# Editing a nanobody against the KH domain of ribosomal protein uS3

An isoleucine juts from a helix next to a glycine- and lysine-rich loop, offering a binder a greasy foothold. It belongs to the target, the KH type-2 domain of small ribosomal subunit protein uS3 from Shewanella sp.

Target sequence: VRKYLADKLQAASVSKIVIERPAKSIRVTIHTARPGVVIGKKGEDVEVLRAAVSKLAGTPAQINIAEIR

Starting nanobody (VHH): QVQLQESGGGLVQAGGSLRLSCAASGRVISIDRMGWYRQAPGKERELVATIKSDGSTDYADSVRGRFTIARDNAKNTVYLQMNSLNPEDTAVYYCNAWIYNPRTRTYTLYWGQGTQVTVSS

Predicted structure:
């Protein structure tokens, strides 16, 4: 999961990726200086990432984006 | 918390029109963008249209020229005007919104529960 996200987010200035596994699910928080790049022009990129993470982990997935200064 | 509620779905004949609405309620601090997605039976959810806070829009190729997304900032509501509907537009339509909280500097994605659109021949 971490490697997949790191590969897909190379251009997004990601400082860290926090992965938590609450109650048979996976929650990923992407810390980035460029949240617009992570969200994408249409917002579609994050839904693609969420679906892929959910497949890899075998559980429902949530992705949050935290802006860093 | 933010809640999104879609409305305006239903049954319509091919060639017809529908207007969907999606209202955001709750702790709506700052909407970065809103959008419409759809999912037909047996298919993956696909992007239909997005509108950013600056008013810029983008559309999927399959709906360009037929659908129009618009936003009423005063009501925190986004609309999807769907014209020249055909049976391939039949799907559950979902609204989403990216909400920015400047105190936490966090973007959070919220989804609505969906509204059914059925286009008959």
């Amino acid at each position: 999961v971490r490697k997949y996200l790191a590969d897909k987010l190379q251009a997004a200035s990601v400082s860290k990726i926090v992965i938590e596994r609450p109650a048979k699910s996976i929650r990923v928080t992407i810390h980035t200086a460029r949240p617009g790049v992570v969200i994408g022009k249409k917002g579609e990129d994050v839904e693609v990432l969420r679906a892929a993470v959910s497949k890899l982990a075998g559980t429902p997935a949530q992705i949050n984006i935290a802006e860093i200064r | 918390q933010v809640q999104l509620q879609e409305s305006g779905g239903g049954l319509v004949q091919a060639g017809g029109s529908l207007r969907l609405s999606c209202a955001a309620s709750g702790r709506v601090i700052s909407i970065d963008r809103m959008g419409w997605y759809r999912q037909a039976p047996g298919k993956e959810r696909e992007l239909v249209a997005t509108i950013k806070s600056d008013g810029s829009t983008d559309y999927a190729d399959s709906v360009r020229g037929r659908f129009t997304i618009a936003r009423d900032n005063a009501k925190n509501t986004v609309y999807l005007q769907m014209n020249s509907l055909n049976p391939e537009d039949t799907a559950v339509y979902y609204c989403n919104a990216w909400i920015y909280n400047p105190r936490t500097r966090t973007y959070t994605l919220y989804w609505g529960q969906g509204t059914q659109v059925t286009v008959s021949s």

Numbering runs sequentially along each chain, without an antibody scheme. All structures and outcomes here come from computational prediction of the interface, and none is measured.

In the starting model, that isoleucine, target I39, meets binder R33 from CDR1 and W98 and Y107 from CDR3. The backbones of binder R105 and Y107 hydrogen-bond to a target strand at E67 and I65, respectively. Each mutant is compared with the parent, meaning the best design so far.

## Y59F

What happens when binder Y59, in CDR2, loses its hydroxyl?

Result: The modelled interface is essentially unchanged, and the parent stays. Neither tyrosine nor phenylalanine makes lasting contact with the target, so the hydroxyl apparently has no interaction there to lose.

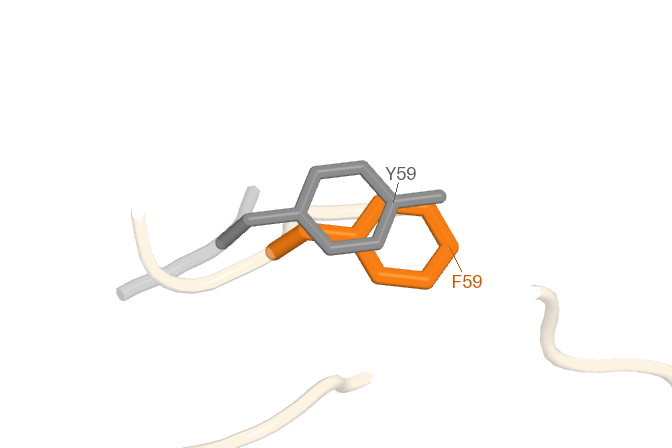
Y59F, with the old side chain gray and the new one orange; target residues, blue in close-ups, are too distant to be drawn. In every panel, a dashed line is a polar contact in that particular model; the text follows the consensus of the predictions, so the two can differ.

## D58G

Does removing the acidic side chain of binder D58, in CDR2, matter?

Result: The modelled interface holds level, and the edit is dropped. Neither residue engages the target steadily. Elsewhere, binder K52 gains a hydrogen bond to the backbone of target K41, while binder R45 approaches the similarly charged target R50, with no evident net effect.

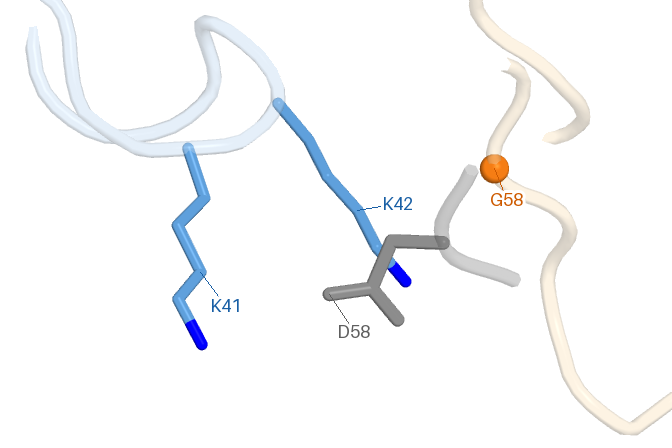
D58G, shown with target K41 and K42.

## D58V and Y107A

What follows from valine at binder position 58 together with alanine at 107 in CDR3?

Result: The modelled interface deteriorates, and both edits are discarded. In the parent, Y107 rests against target P35, I39 and I65, whereas the mutant cannot be placed reliably on the target. Losing the ring from this hydrophobic patch is the likelier cause, since D58 has no regular partner, but the edits are not separated.

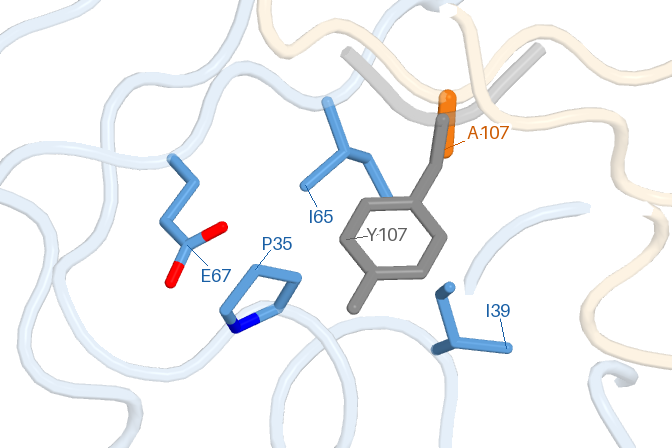
Y107A, shown with target P35, I39, I65 and E67.

## D58F and R105W

How do aromatic rings fare in place of the charged binder residues D58 and R105?

Result: The modelled interface is about the same, so the parent remains. F58 picks up contact with target K42. In CDR3, W105 keeps the backbone hydrogen bond to target E67 and lies against target R69 without arginine's like charge, yet the pair brings no gain.

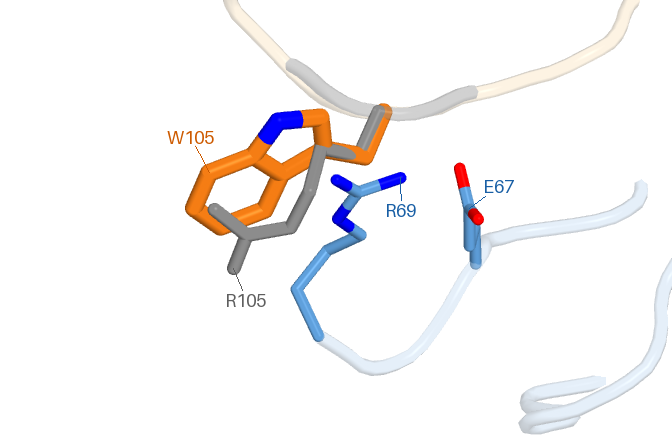
R105W in the double mutant, beside target E67 and R69.

## R105W

What does the binder's tryptophan at 105 do alone?

Result: It leaves the modelled interface much as it was and is not kept. Packing against target E67 and the charge conflict with target R69 both disappear, while the backbone bond and the contact with R69 persist. Comparison with the previous mutant suggests that D58F is also roughly neutral.

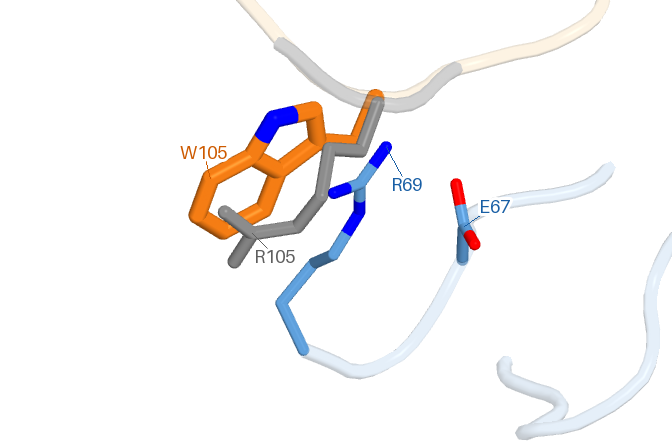
R105W alone, beside target E67 and R69.

## R105H

And if binder R105 becomes the smaller, mostly uncharged histidine?

Result: No real change appears in the modelled interface, and arginine stays. H105 retains the backbone bond to target E67 and adds a hydrogen bond to target R69. Arginine, tryptophan and histidine fare alike, suggesting that this position works mainly through its backbone.

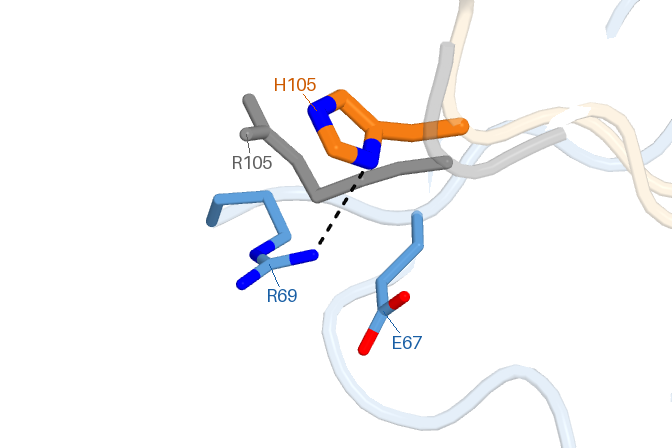
R105H, shown with target E67 and R69.

## K52F

What comes of trading binder K52, in CDR2, for phenylalanine?

Result: The modelled interface neither improves nor deteriorates, and the edit is set aside. Neither side chain settles against the target, so the ring probably finds nothing to cover. Binder R45 moves near target R50 at no apparent cost.

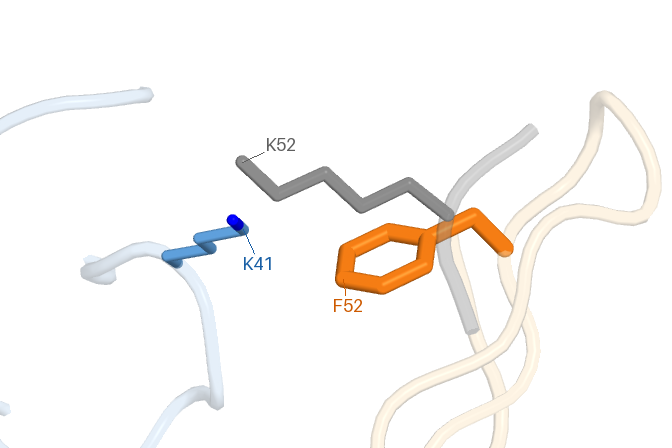
K52F, shown with target K41.

## W98T

What happens when the binder's bulky W98, in CDR3, shrinks to threonine?

Result: The modelled interface improves greatly, and this mutant becomes the parent. Tryptophan contacts target I39, V46 and I65, while threonine has no consistent partner. However, binder R33 now meets target G43 and framework Y37 reaches target E47, although binder R45 nears the positive target R50. The large indole may have been holding the rest of the nanobody away from the target.

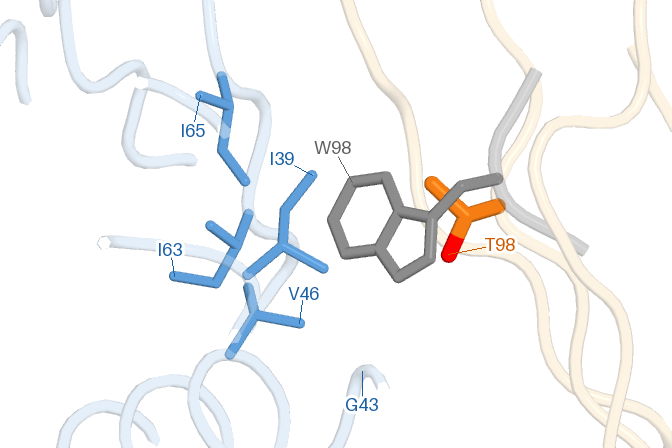
W98T, shown with target I39, G43, V46, I63 and I65.

## Y100T and L109Y

How does the binder's CDR3 respond to losing a tyrosine at 100 and gaining one at 109?

Result: The modelled interface deteriorates sharply, and neither edit survives. T100 loses a glancing contact with target E67. Y109 keeps leucine's contact with target V46, reaches E47 and forms a backbone hydrogen bond with I63.

Other contacts appear, including a salt bridge from binder D58 to target K42. But binder R33 and K52 lose their hydrogen bonds to the target K41 backbone, and R33 leaves G43. That looser hold on the loop may outweigh the gains, though neither edit can be singled out.

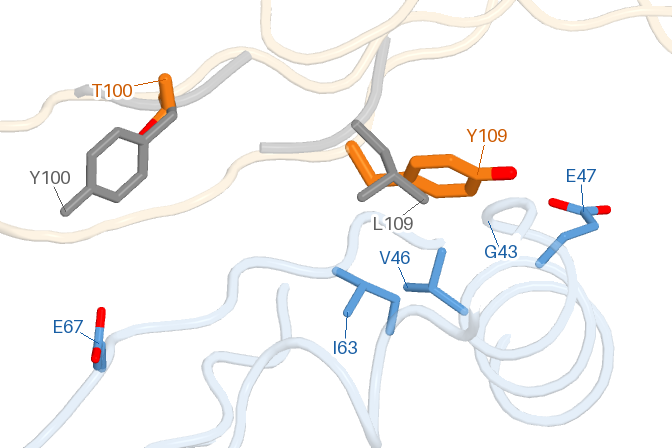
L109Y and Y100T, shown with target G43, V46, E47, I63 and E67.

## Y59T and L109H

What about threonine at binder position 59 with histidine at 109?

Result: The pair makes the modelled interface deteriorate and is rejected. T59 gives up a faint contact with target K42. H109 still meets target V46 and adds a backbone bond to I63. A polar ring may suit this hydrophobic spot less than leucine does, but Y59T could contribute too.

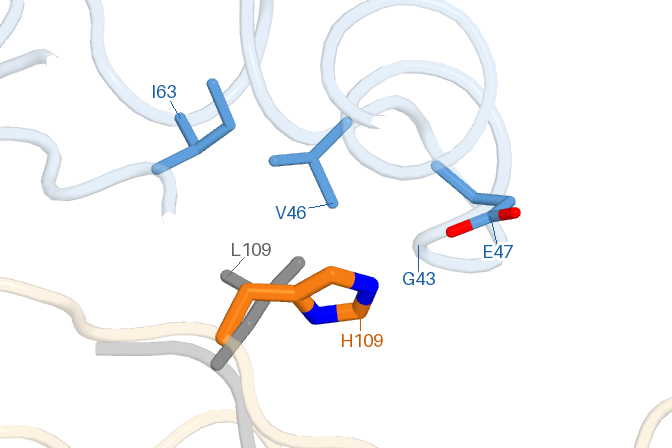
L109H, shown with target G43, V46, E47 and I63.

## Y59P

What does a backbone-constraining proline do at binder position 59?

Result: The modelled interface stays comparable, and the parent is retained. Tyrosine's light brush with target K42 goes, while binder D58 forms a salt bridge to that lysine and binder L109 a backbone bond to target I63. The ring at 59 seems dispensable.

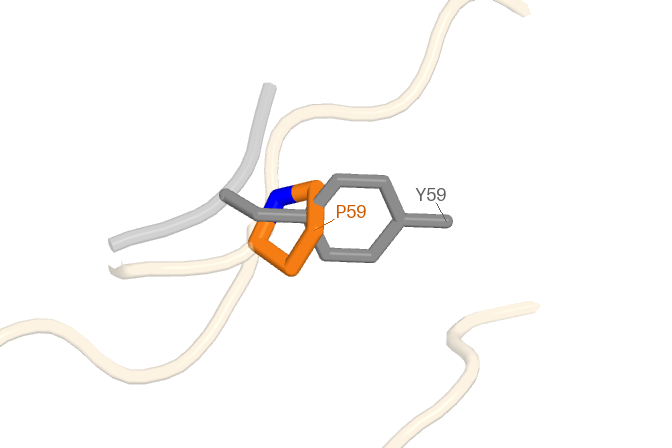
Y59P, with no target residue near enough to draw.

## T50E

What if binder T50, in CDR2, becomes a negatively charged glutamate?

Result: The modelled interface deteriorates severely, so threonine stays. T50 only grazes target K42, and although glutamate might seem a natural partner for lysine, the mutant has no dependable docking arrangement. A longer, charged side chain may not fit here, but there are no contacts to confirm this.

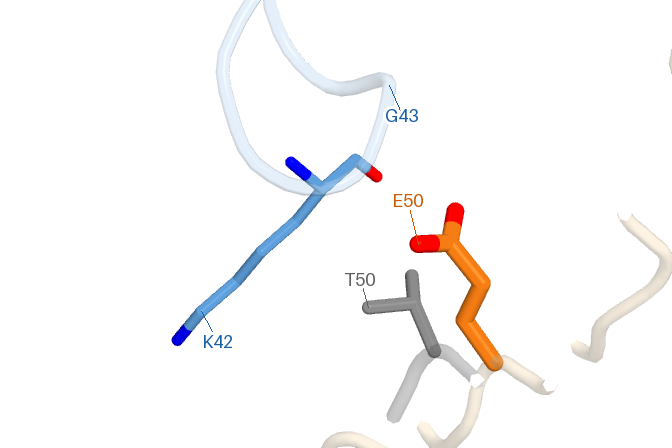
T50E, shown with target K42 and G43.

## T106I and L109F

How do isoleucine at 106 and phenylalanine at 109 affect the binder's CDR3?

Result: The modelled interface improves, and both edits pass into the new parent. I106 settles on target A66, which threonine only skims. F109 extends beyond leucine's contact with target V46 to I39 and I65, the same residues that W98 once covered. Hydrogen bonds from binder R33 to the target G40 backbone and from binder T108 to target N64 are lost. Fuller hydrophobic packing plausibly compensates, though this mutant cannot divide the credit.

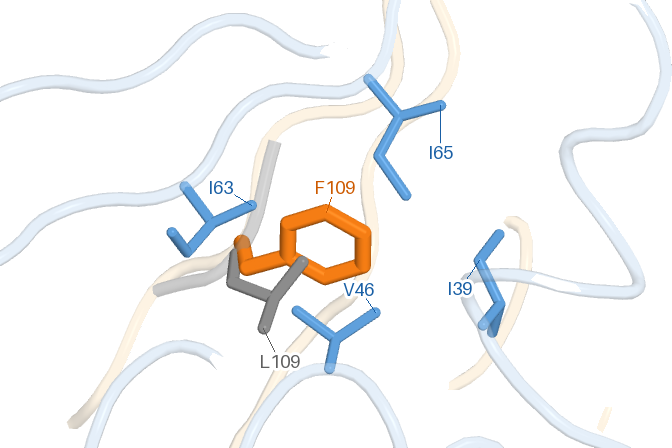
L109F, shown with target I39, V46, I63 and I65.

## T98Q

What happens when binder T98 lengthens to glutamine?

Result: The edit improves the modelled interface and is carried forward. Q98 reaches target I39, where threonine has no stable contact, and binder R33 gains a hydrogen bond to the target K42 backbone. Slim and flexible, glutamine may supply reach without the crowding suspected for tryptophan.

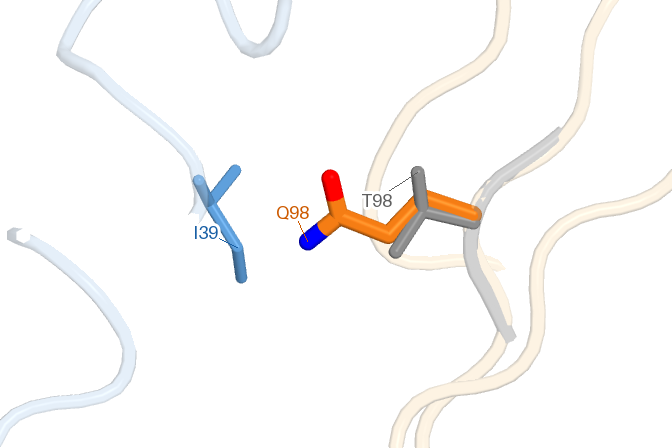
T98Q, shown with target I39.

## R33Y

How does tyrosine compare with arginine at binder position 33, in CDR1?

Result: The modelled interface deteriorates markedly, and R33 is retained. Arginine lies along target K42 and G43 and hydrogen-bonds to the K42 backbone. Tyrosine bonds to both backbones but no longer packs against G43, and binder Y37 loses its own bond to that glycine. Charge pairing around K42 actually looks more favorable, so the contacts explain the size of the loss poorly. Flexible arginine may simply follow the loop better than a rigid ring.

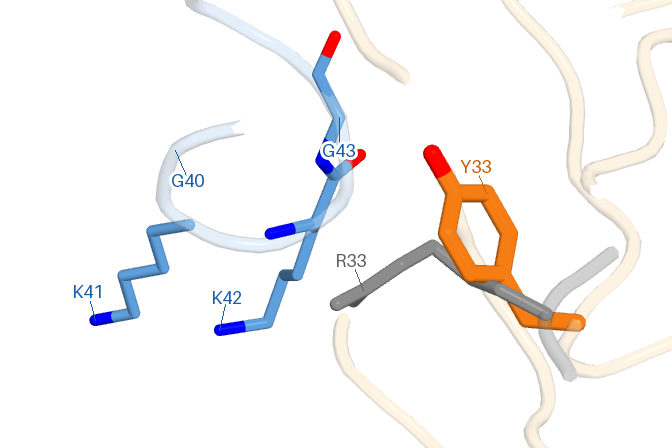
R33Y, shown with target G40, K41, K42 and G43.

## F109L

What does returning binder F109 to leucine do while I106 stays?

Result: With leucine the modelled interface deteriorates, so the parent keeps phenylalanine. Contact with target V46 remains, but I39 and I65 slip out of reach, and the restored hydrogen bond from binder T108 to target N64 does not make up for it. This isolates a benefit from F109, probably its wider hydrophobic coverage.

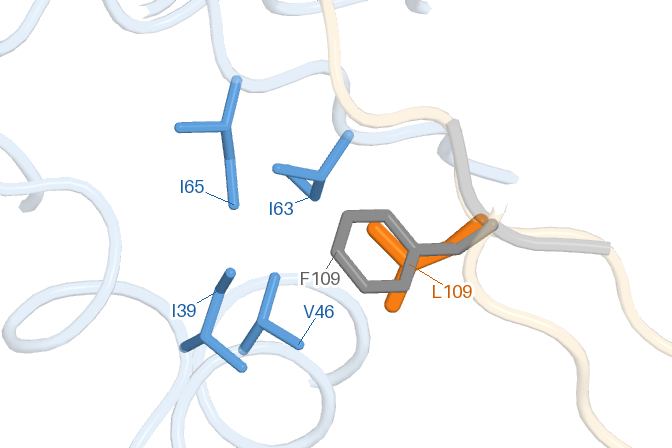
F109L, shown with target I39, V46, I63 and I65.

## D58L

What follows when binder D58 becomes leucine, similar in shape but nonpolar?

Result: The modelled interface deteriorates, and the edit is dropped. Both residues lie against target K42. Binder Y37 gains contact with target E44 and binder R64 moves away from K42, neither an obvious penalty. Unlike in the starting design, where glycine and phenylalanine are tolerated, D58 now sits against the lysine, so its negative charge may have become useful.

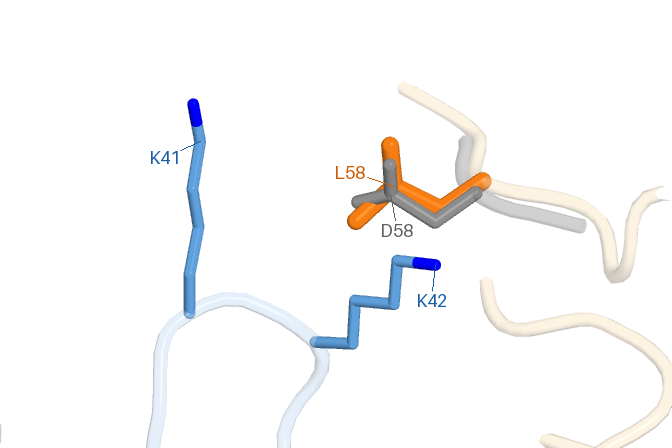
D58L, shown with target K41 and K42.

## S53R and T108S

Do arginine at 53 in the binder's CDR2 and serine at 108 in CDR3 make a difference?

Result: The modelled interface holds steady, and the parent stands. Position 53 has no persistent target contact either way. T108 skims target Q62 and N64, and serine skims only N64, so both positions appear peripheral.

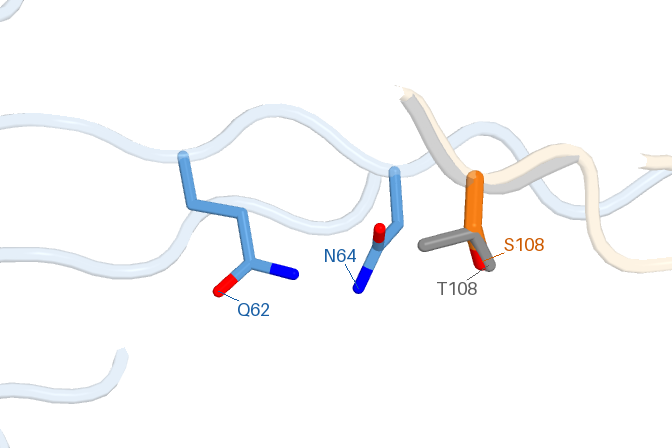
T108S, shown with target Q62 and N64.

## R105E and F109A

What comes of reversing the charge at binder position 105 while trimming F109 to alanine?

Result: The modelled interface deteriorates steeply, and neither edit is adopted. E105 keeps the backbone bond to target E67 and turns the charge conflict with target R69 into a salt bridge. A109, however, loses target I39, V46 and I65 and merely brushes I63, while binder R33 shifts its hydrogen bonding from the target K42 backbone to G40 and K41. Given F109L, the missing ring is the likely cause, although R105E is never tested alone.

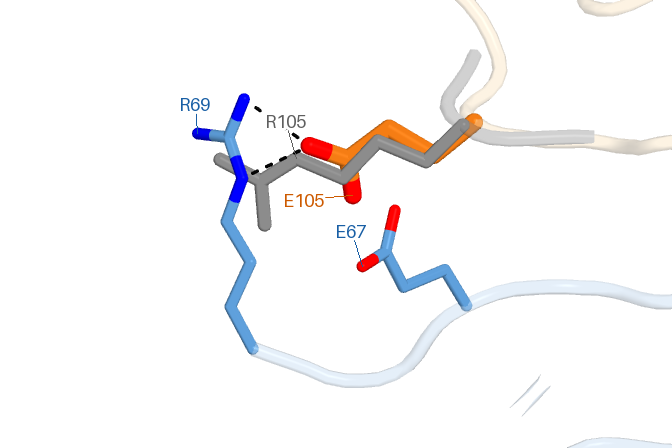
R105E, shown with target E67 and R69.

## The overall best design

The best design is the parent established by T98Q. It differs from the start by W98Q, T106I and L109F, and its modelled interface is greatly improved and confidently predicted.

Final sequence: QVQLQESGGGLVQAGGSLRLSCAASGRVISIDRMGWYRQAPGKERELVATIKSDGSTDYADSVRGRFTIARDNAKNTVYLQMNSLNPEDTAVYYCNAQIYNPRTRIYTFYWGQGTQVTVSS

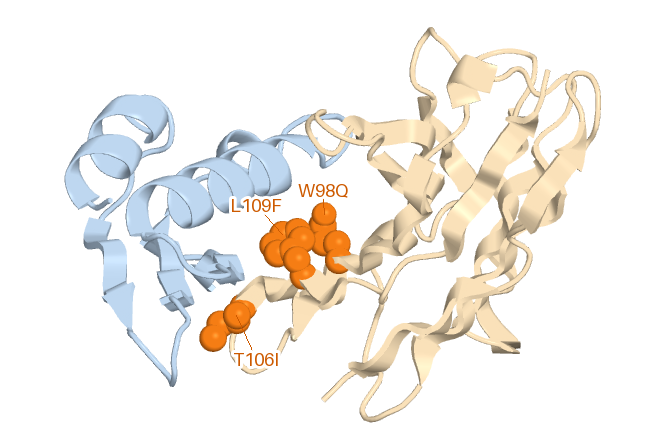
The whole final complex, with the target pale blue, the binder pale orange and side chains that differ from the start as orange spheres.

## What does this target want from a binder?

The predictions favor well-placed aromatic cover for the hydrophobic patch formed by target P35, I39, V46 and I65. Binder Y107 and F109 supply it, with the clearest evidence for phenylalanine at 109. At binder position 98, threonine does far better than tryptophan, and glutamine improves on threonine once F109 is present.

Along the target strand, the models favor backbone pairing from binder 105 and 107 to target E67 and I65, with latitude in the side chain at 105. Binder Y100 hydrogen-bonds to E67 and I106 rests on A66, though their separate contributions are untested. At the target's K42–G43 loop, the preferred binder residues are arginine at 33, threonine at 50 and aspartate at 58. The binder's framework extends the interface, with L47 against target K42 and E44, and Y37, R45 and W111 against target E47.

The predictions argue against tryptophan at 98, tyrosine at 33, glutamate at 50 and leucine at 58. Mutants with alanine at 107, or with alanine, histidine or tyrosine at 109, also fare worse, though each carries another edit. A new salt bridge or hydrogen bond does not ensure a better modelled interface, which seems to depend more on covering the hydrophobic patch while staying close to the loop.